Scientist: The target is small ribosomal subunit protein uS19 from Sinorhizobium medicae: MARSVWKGPFVDGYLLKKAEKVREGGRNEVIKMWSRRSTILPQFVGLTFGVYNGNKHVPVSVSEEMVGHKFGEFAPTRTYYGHGADKKAKRK

The starting design is an 85-residue minibinder: DPIILSFIKAKKGDKKIKIYLSFVPKKGNGYYSYTLIRIGKKKLLFERKIKKNLSKKEVEKIVDRIVEKIEKKYGKFEYEEIEIR

Predicted starting complex, target first:
Amino acid sequence: MARSVWKGPFVDGYLLKKAEKVREGGRNEVIKMWSRRSTILPQFVGLTFGVYNGNKHVPVSVSEEMVGHKFGEFAPTRTYYGHGADKKAKRK
Amino acid sequence: DPIILSFIKAKKGDKKIKIYLSFVPKKGNGYYSYTLIRIGKKKLLFERKIKKNLSKKEVEKIVDRIVEKIEKKYGKFEYEEIEIR
């Protein structure tokens, strides 16, 4: 276990490459991604990411206030959806 | 080598200033350095290539130089917070 390893920001390498490509080529492409644990970097500001939440890719337009946060913070999982478990006889 | 992210919070008069810097390792040696600056409603992004590997102290020196360059253009800031991750 890397308990004492320096814990600087984590960003998946493929995200860095995809973001660079989109930034250089244009700004209207949504970047599909699954890396909820990646940290939002300043070069990502102004780009839109499709962040997977376990069900779908939620569009997340990155603003400067989001820098330093993880992508997953902005694409909540569907399990808090208010499913009808507290209703009588609703279990379909 | 790790990614390095720096946050600088400052003000100039009534305007809030935020400076975000990242240093992203290149294949082989060196870094791509990205700087995003918020000055009131104005937003600027700068990109630099750095050809050598950097210690944390060397990163701090580069952050200081970038800040100094920004201050030459926009005037001195009153710094509230500086963080390096």

What does the site look like?

Colleague: The binder's strands lie across the target's nonpolar Pro9, Leu41, Pro42 and Val67, with target Glu20, Arg23, Gln43, Glu64 and Glu65 nearby. All structures and outcomes here are computed predictions, not measurements.

Scientist: Would replacing binder Pro2 with Leu and Arg85 with Tyr help or hurt?

Colleague: Pro2 rests on target Trp6, and Arg85 hydrogen-bonds to the target's Gly68 backbone. The pair is predicted to hurt, so the start remains the current lead. Leu2 shifts to target Lys7, while Tyr85 only grazes target Pro9. The lost hydrogen bond may contribute.

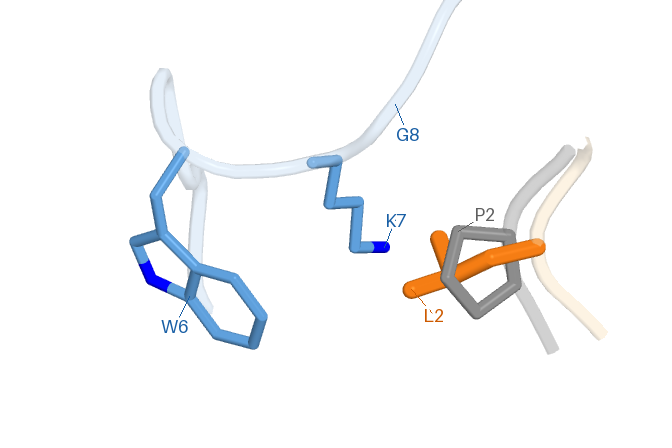
Pro2 to Leu near target Trp6, Lys7 and Gly8, with the old side chain gray, the new one orange and target residues blue. These views use one predicted model apiece and draw its polar contacts as dashes; the text follows the consensus of the predictions, so the two can differ.

Scientist: Is Tyr20 to Leu predicted to improve on the current lead?

Colleague: Tyr20 sits against target Pro42, Glu64 and Val67. Yes, the candidate is a predicted improvement and takes the lead. Leu20 keeps Pro42 and Val67, and binder Lys18 gains a salt bridge to target Glu65. A smaller, wholly nonpolar side chain probably fits this patch better.

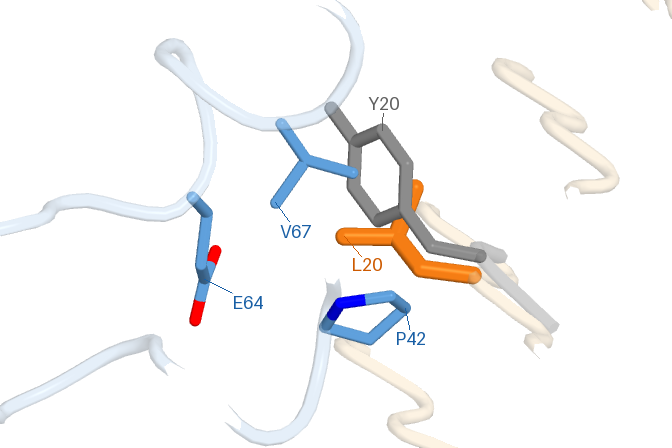
Tyr20 to Leu beside target Pro42, Glu64 and Val67.

Scientist: Rank Ile3 to Lys, Leu5 to Val and Leu20 to Tyr, together, against the current lead.

Colleague: Between them, the old residues cover target Val11, Leu41, Pro42 and Val67. The lead is predicted to bind far more strongly. The candidate has no reliable placement, so I can only infer that adding charge and resizing side chains spoils the nonpolar fit.

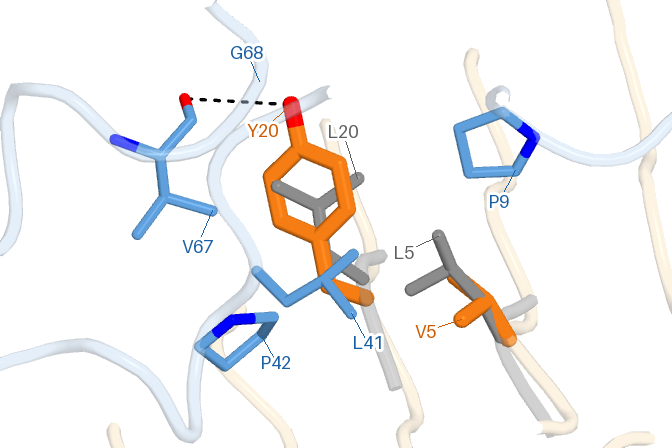
Leu5 to Val and Leu20 to Tyr near target Leu41, Pro42 and Val67, with the old binder overlaid on the new pose.

Scientist: Is modelled binding lower or higher after Phe7 to Ile and Leu45 to Arg?

Colleague: Phe7 touches target Val67 and Gly68, while Leu45 has no consistent partner. Predicted binding is higher, and both replacements carry forward. Ile7 keeps Val67, Arg45 hydrogen-bonds to the backbone of target Val45, and binder Lys43 pairs with target Glu64. The added polar contacts may help, though neither replacement can be credited alone.

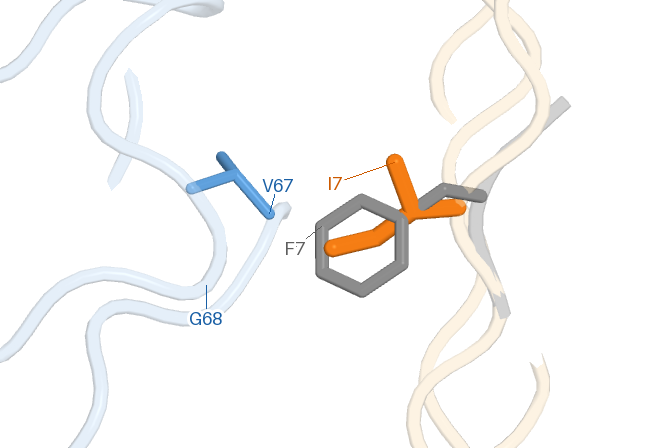
Phe7 to Ile beside target Val67 and Gly68.

Scientist: Would Ser22 to Val with Val59 to Leu help or hurt?

Colleague: Ser22 lies against target Pro42 and hydrogen-bonds to target Gln43; Val59 just brushes target Trp6. They are predicted to hurt badly, leaving no dependable binding arrangement. Valine adds bulk and lacks serine's hydroxyl, which makes it my main suspect.

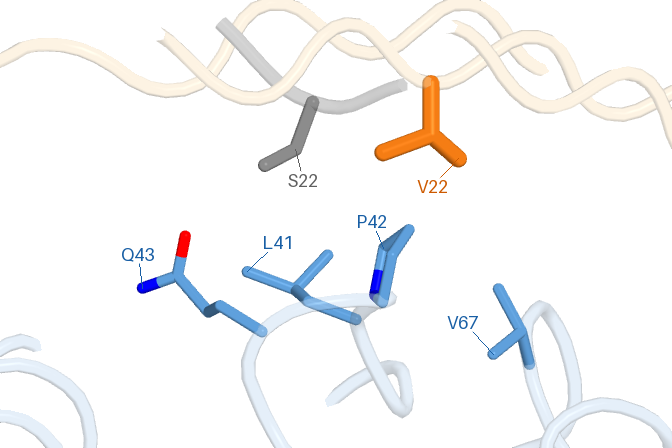
Ser22 to Val among target Leu41, Pro42, Gln43 and Val67.

Scientist: Is a candidate with Pro2 to Glu, Val24 to Thr and Lys43 to His an improvement?

Colleague: In the lead, Pro2 meets target Lys7, Val24 meets target Leu16, and Lys43 forms a salt bridge with target Glu64. No, it is a predicted step backward. Glu2 moves to target Trp6, Thr24 only skims the surface, and His43 holds Glu64 by a hydrogen bond instead. Looser packing or weaker charge pairing could be responsible.

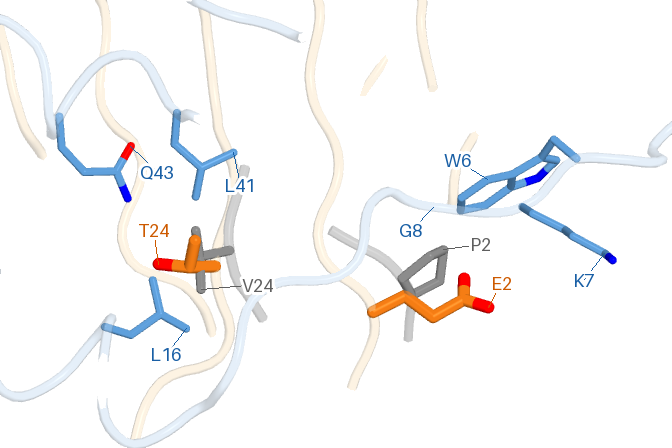
Val24 to Thr and Pro2 to Glu, with target Trp6, Lys7, Leu16 and Gln43.

Scientist: Which is predicted to bind more strongly, the current lead or Leu5 to Asn with Ile7 to Gln?

Colleague: Both old residues touch target Val67, and Leu5 also touches target Pro42. The lead is predicted to be much stronger, and the candidate cannot be placed with confidence. Putting both amides against a nonpolar patch probably strips them of water with little in return.

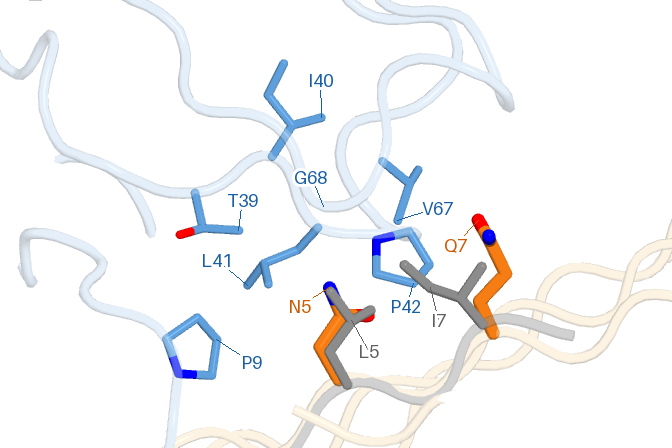
Leu5 to Asn and Ile7 to Gln near target Leu41, Pro42, Val67 and Gly68.

Scientist: Is computed binding lower or higher after Ile3 to Leu, Ile7 to Gln and Arg45 to Trp?

Colleague: On the target, Ile3 covers Pro9, Val11 and Leu41, Ile7 meets Val67, and Arg45 bonds to the Val45 backbone. Predicted binding is essentially the same, so the lead stays. Leu3 keeps the same partners, Gln7 keeps Val67 and hydrogen-bonds to the target's Gly68 backbone, and Trp45 lies on target Pro42 and Gln43. Since Gln7 is tolerated here, Asn5 looks the likelier problem in the previous candidate.

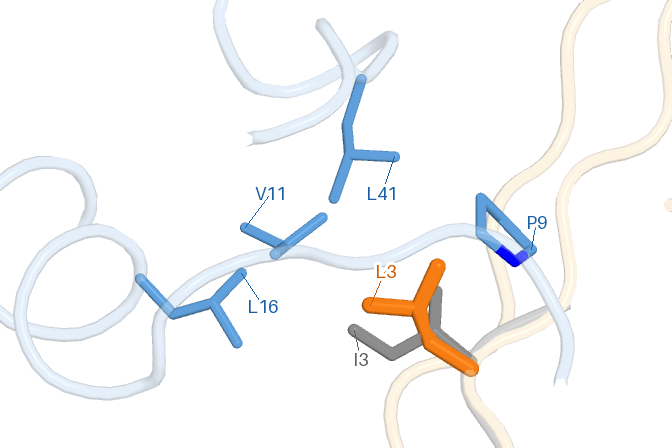
Ile3 to Leu beside target Pro9, Val11, Leu16 and Leu41.

Scientist: Would Leu21 to Tyr and Ser55 to Tyr help or hurt?

Colleague: Leu21 hardly reaches target Pro42, and Ser55 hardly reaches target Trp6. The prediction is that they hurt. Tyr21 stays marginal and Tyr55 meets target Met1. Binder Arg38 switches from target Glu64 to Glu65, and binder Arg45 loses its hydrogen bond, but these shifts don't clearly explain the decline.

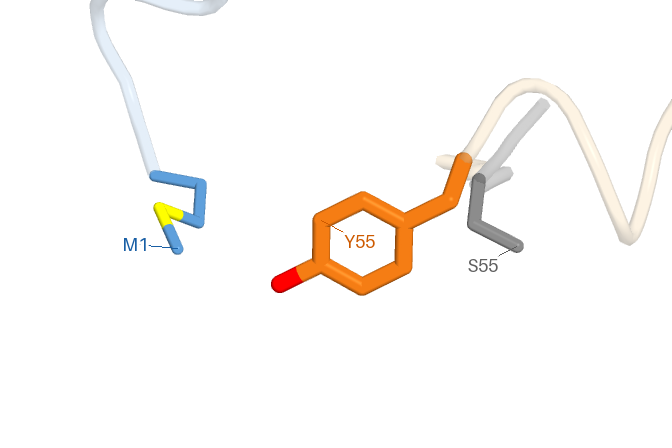
Ser55 to Tyr with target Met1.

Scientist: Does combining Ile7 to Phe, Leu20 to Tyr and Tyr34 to Leu improve on the lead?

Colleague: Ile7 meets target Val67; Leu20 now meets target Pro42, Glu64 and Val67; Tyr34 meets target Pro42 and Gln43. No, it is a large predicted step backward, without a trustworthy pose. Restoring Tyr20 probably undoes an earlier gain, and losing the ring at 34 may add to the cost.

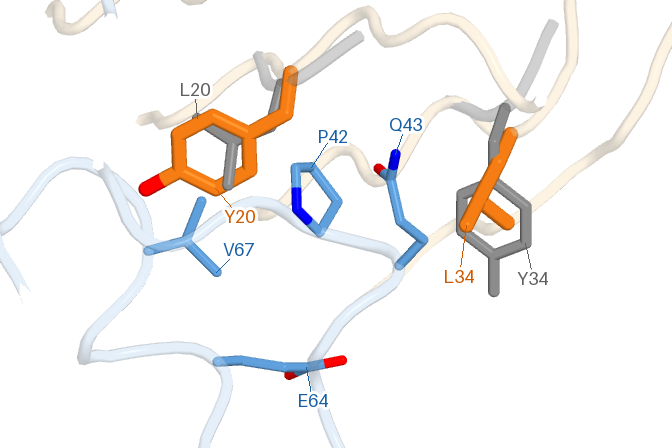
Leu20 to Tyr and Tyr34 to Leu near target Pro42, Gln43, Glu64 and Val67, with the old binder overlaid on the new pose.

Scientist: Rank a candidate carrying Ser22 to Leu, Lys56 to Arg and Arg85 to Trp against the lead.

Colleague: Ser22 engages target Pro42 and Gln43, Lys56 leans on target Trp6, and Arg85 bonds to the target's Gly68 backbone. The lead is expected to bind far more strongly. No convincing complex emerges for the candidate. Bulky replacements at the hydrogen-bonding positions 22 and 85 are plausible causes.

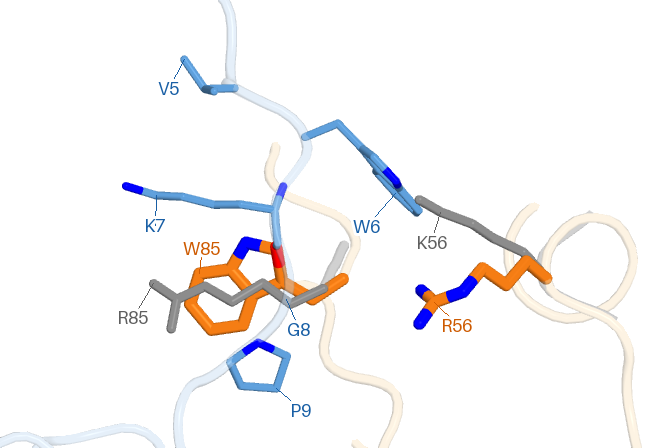
Arg85 to Trp and Lys56 to Arg near target Trp6, Lys7 and Pro9, with the old binder overlaid on the new pose.

Scientist: Is predicted binding lower or higher after Glu47 to Gln?

Colleague: Glu47 now only grazes target Arg23. Neither; modelled binding is about the same, and the lead stays. Gln47 is similarly peripheral, which probably explains why removing the charge matters little.

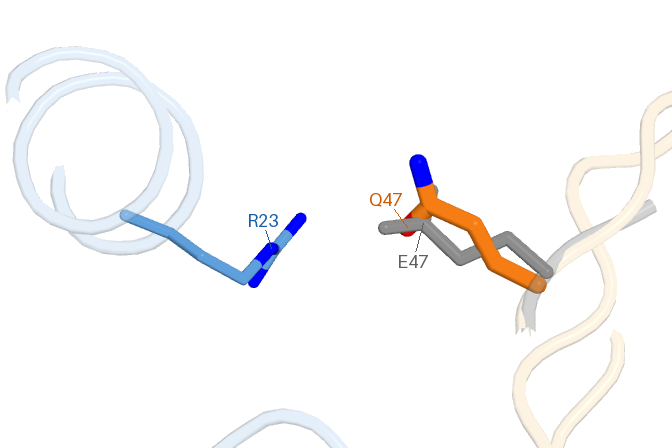
Glu47 to Gln beside target Arg23.

Scientist: Would Leu5 to Ile, Lys43 to His and Lys56 to Glu help or hurt?

Colleague: Leu5 covers target Pro42 and Val67, Lys43 pairs with target Glu64, and Lys56 touches target Trp6. Together they are predicted to hurt. His43 and Glu56 hydrogen-bond to those same partners, but Ile5 leaves its patch for target Pro9. Branching nearer the backbone may suit position 5 poorly, although His43 could share the blame.

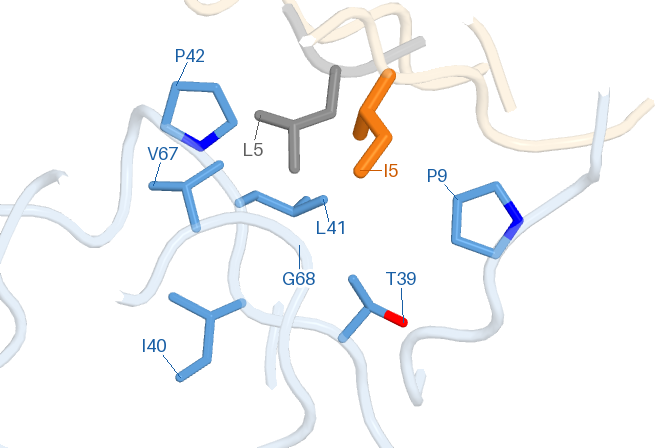
Leu5 to Ile among target Pro9, Leu41, Pro42 and Val67.

Scientist: Is Ile4 to Tyr with Leu21 to Gln and Tyr32 to Lys an improvement?

Colleague: Ile4 rests on target Trp6, Leu21 brushes target Pro42, and Tyr32 has no lasting contact. Yes, a predicted improvement, and this becomes the current lead. Tyr4 and Gln21 scarcely touch the target, while Lys32 forms a salt bridge with target Glu20, despite the like charge of target Arg23 nearby. Binder Leu5 and Ser22 also pick up target Leu41. The bridge is a plausible reason, but no candidate isolates it.

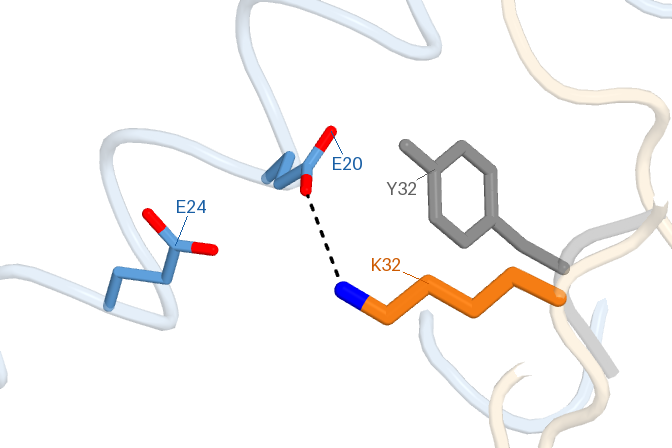
Tyr32 to Lys near target Glu20 and Glu24.

Scientist: Which is expected to bind more strongly, that lead or Gln21 to Met with Arg38 to Glu?

Colleague: Gln21 skims target Pro42, and Arg38 forms a salt bridge with target Glu64. The two designs look equivalent in the predictions, so the lead stays. Met21 remains marginal, and Glu38 puts a negative charge beside Glu64. A bridge gained between binder Glu47 and target Arg23 may compensate, or the old one may contribute little.

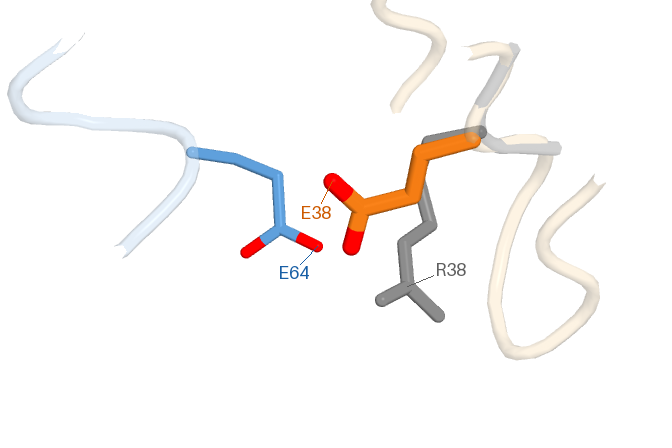
Arg38 to Glu beside target Glu64, with the old binder overlaid on the new pose.

Scientist: Is predicted binding lower or higher after Val24 to Ser and Glu47 to Gln?

Colleague: Val24 now lightly touches target Leu16, Leu41 and Gln43, as Glu47 does target Arg23. Computed binding is essentially unchanged, and neither replacement is kept. Ser24 grazes Leu16, and Gln47 grazes target Arg23 and Glu24, so both positions seem to lie at the fringe.

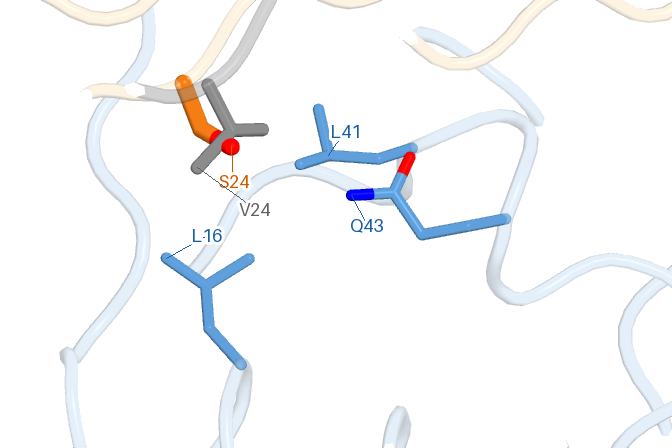
Val24 to Ser near target Leu16, Leu41 and Gln43.

Scientist: Which design is best overall?

Colleague: The one carrying Ile4 to Tyr, Phe7 to Ile, Tyr20 to Leu, Leu21 to Gln, Tyr32 to Lys and Leu45 to Arg. It has a confidently modelled interface and is predicted to bind far better than the start: DPIYLSIIKAKKGDKKIKILQSFVPKKGNGYKSYTLIRIGKKKLRFERKIKKNLSKKEVEKIVDRIVEKIEKKYGKFEYEEIEIR

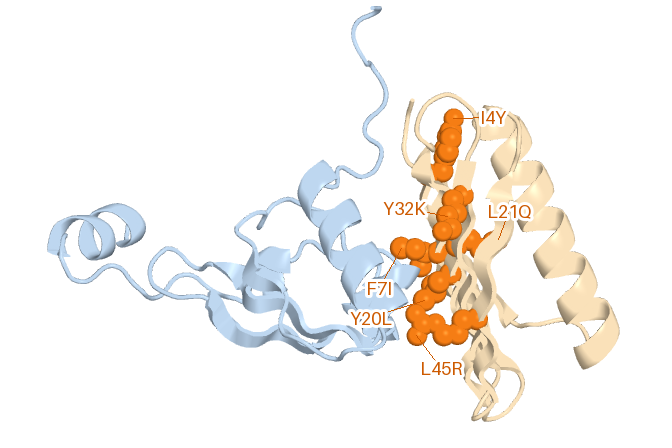
The whole final complex, with the target pale blue, the binder pale orange and side chains that differ from the start as orange spheres.

Scientist: So what does this target want from a binder?

Colleague: The predictions favor aliphatic side chains over the target's Pro9, Val11, Leu41, Pro42 and Val67: leucine at binder positions 5 and 20, isoleucine or leucine at 3, and isoleucine at 7, where glutamine can be tolerated. They also favor keeping the small binder Ser22 bonded to target Gln43, binder Tyr34 against target Arg23 and Gln43, and binder Arg85 at the target's Gly68 backbone.

Around that core, binder Lys32 and Arg45 accompany predicted gains, and Lys18 pairs with target Glu64 and Glu65, while binder positions 24, 38 and 47 look forgiving. The predictions argue against tyrosine at 20 and, less certainly because those replacements come in groups, against polar or beta-branched residues at 5, larger nonpolar ones at 22, histidine at 43 and aromatic rings at 85.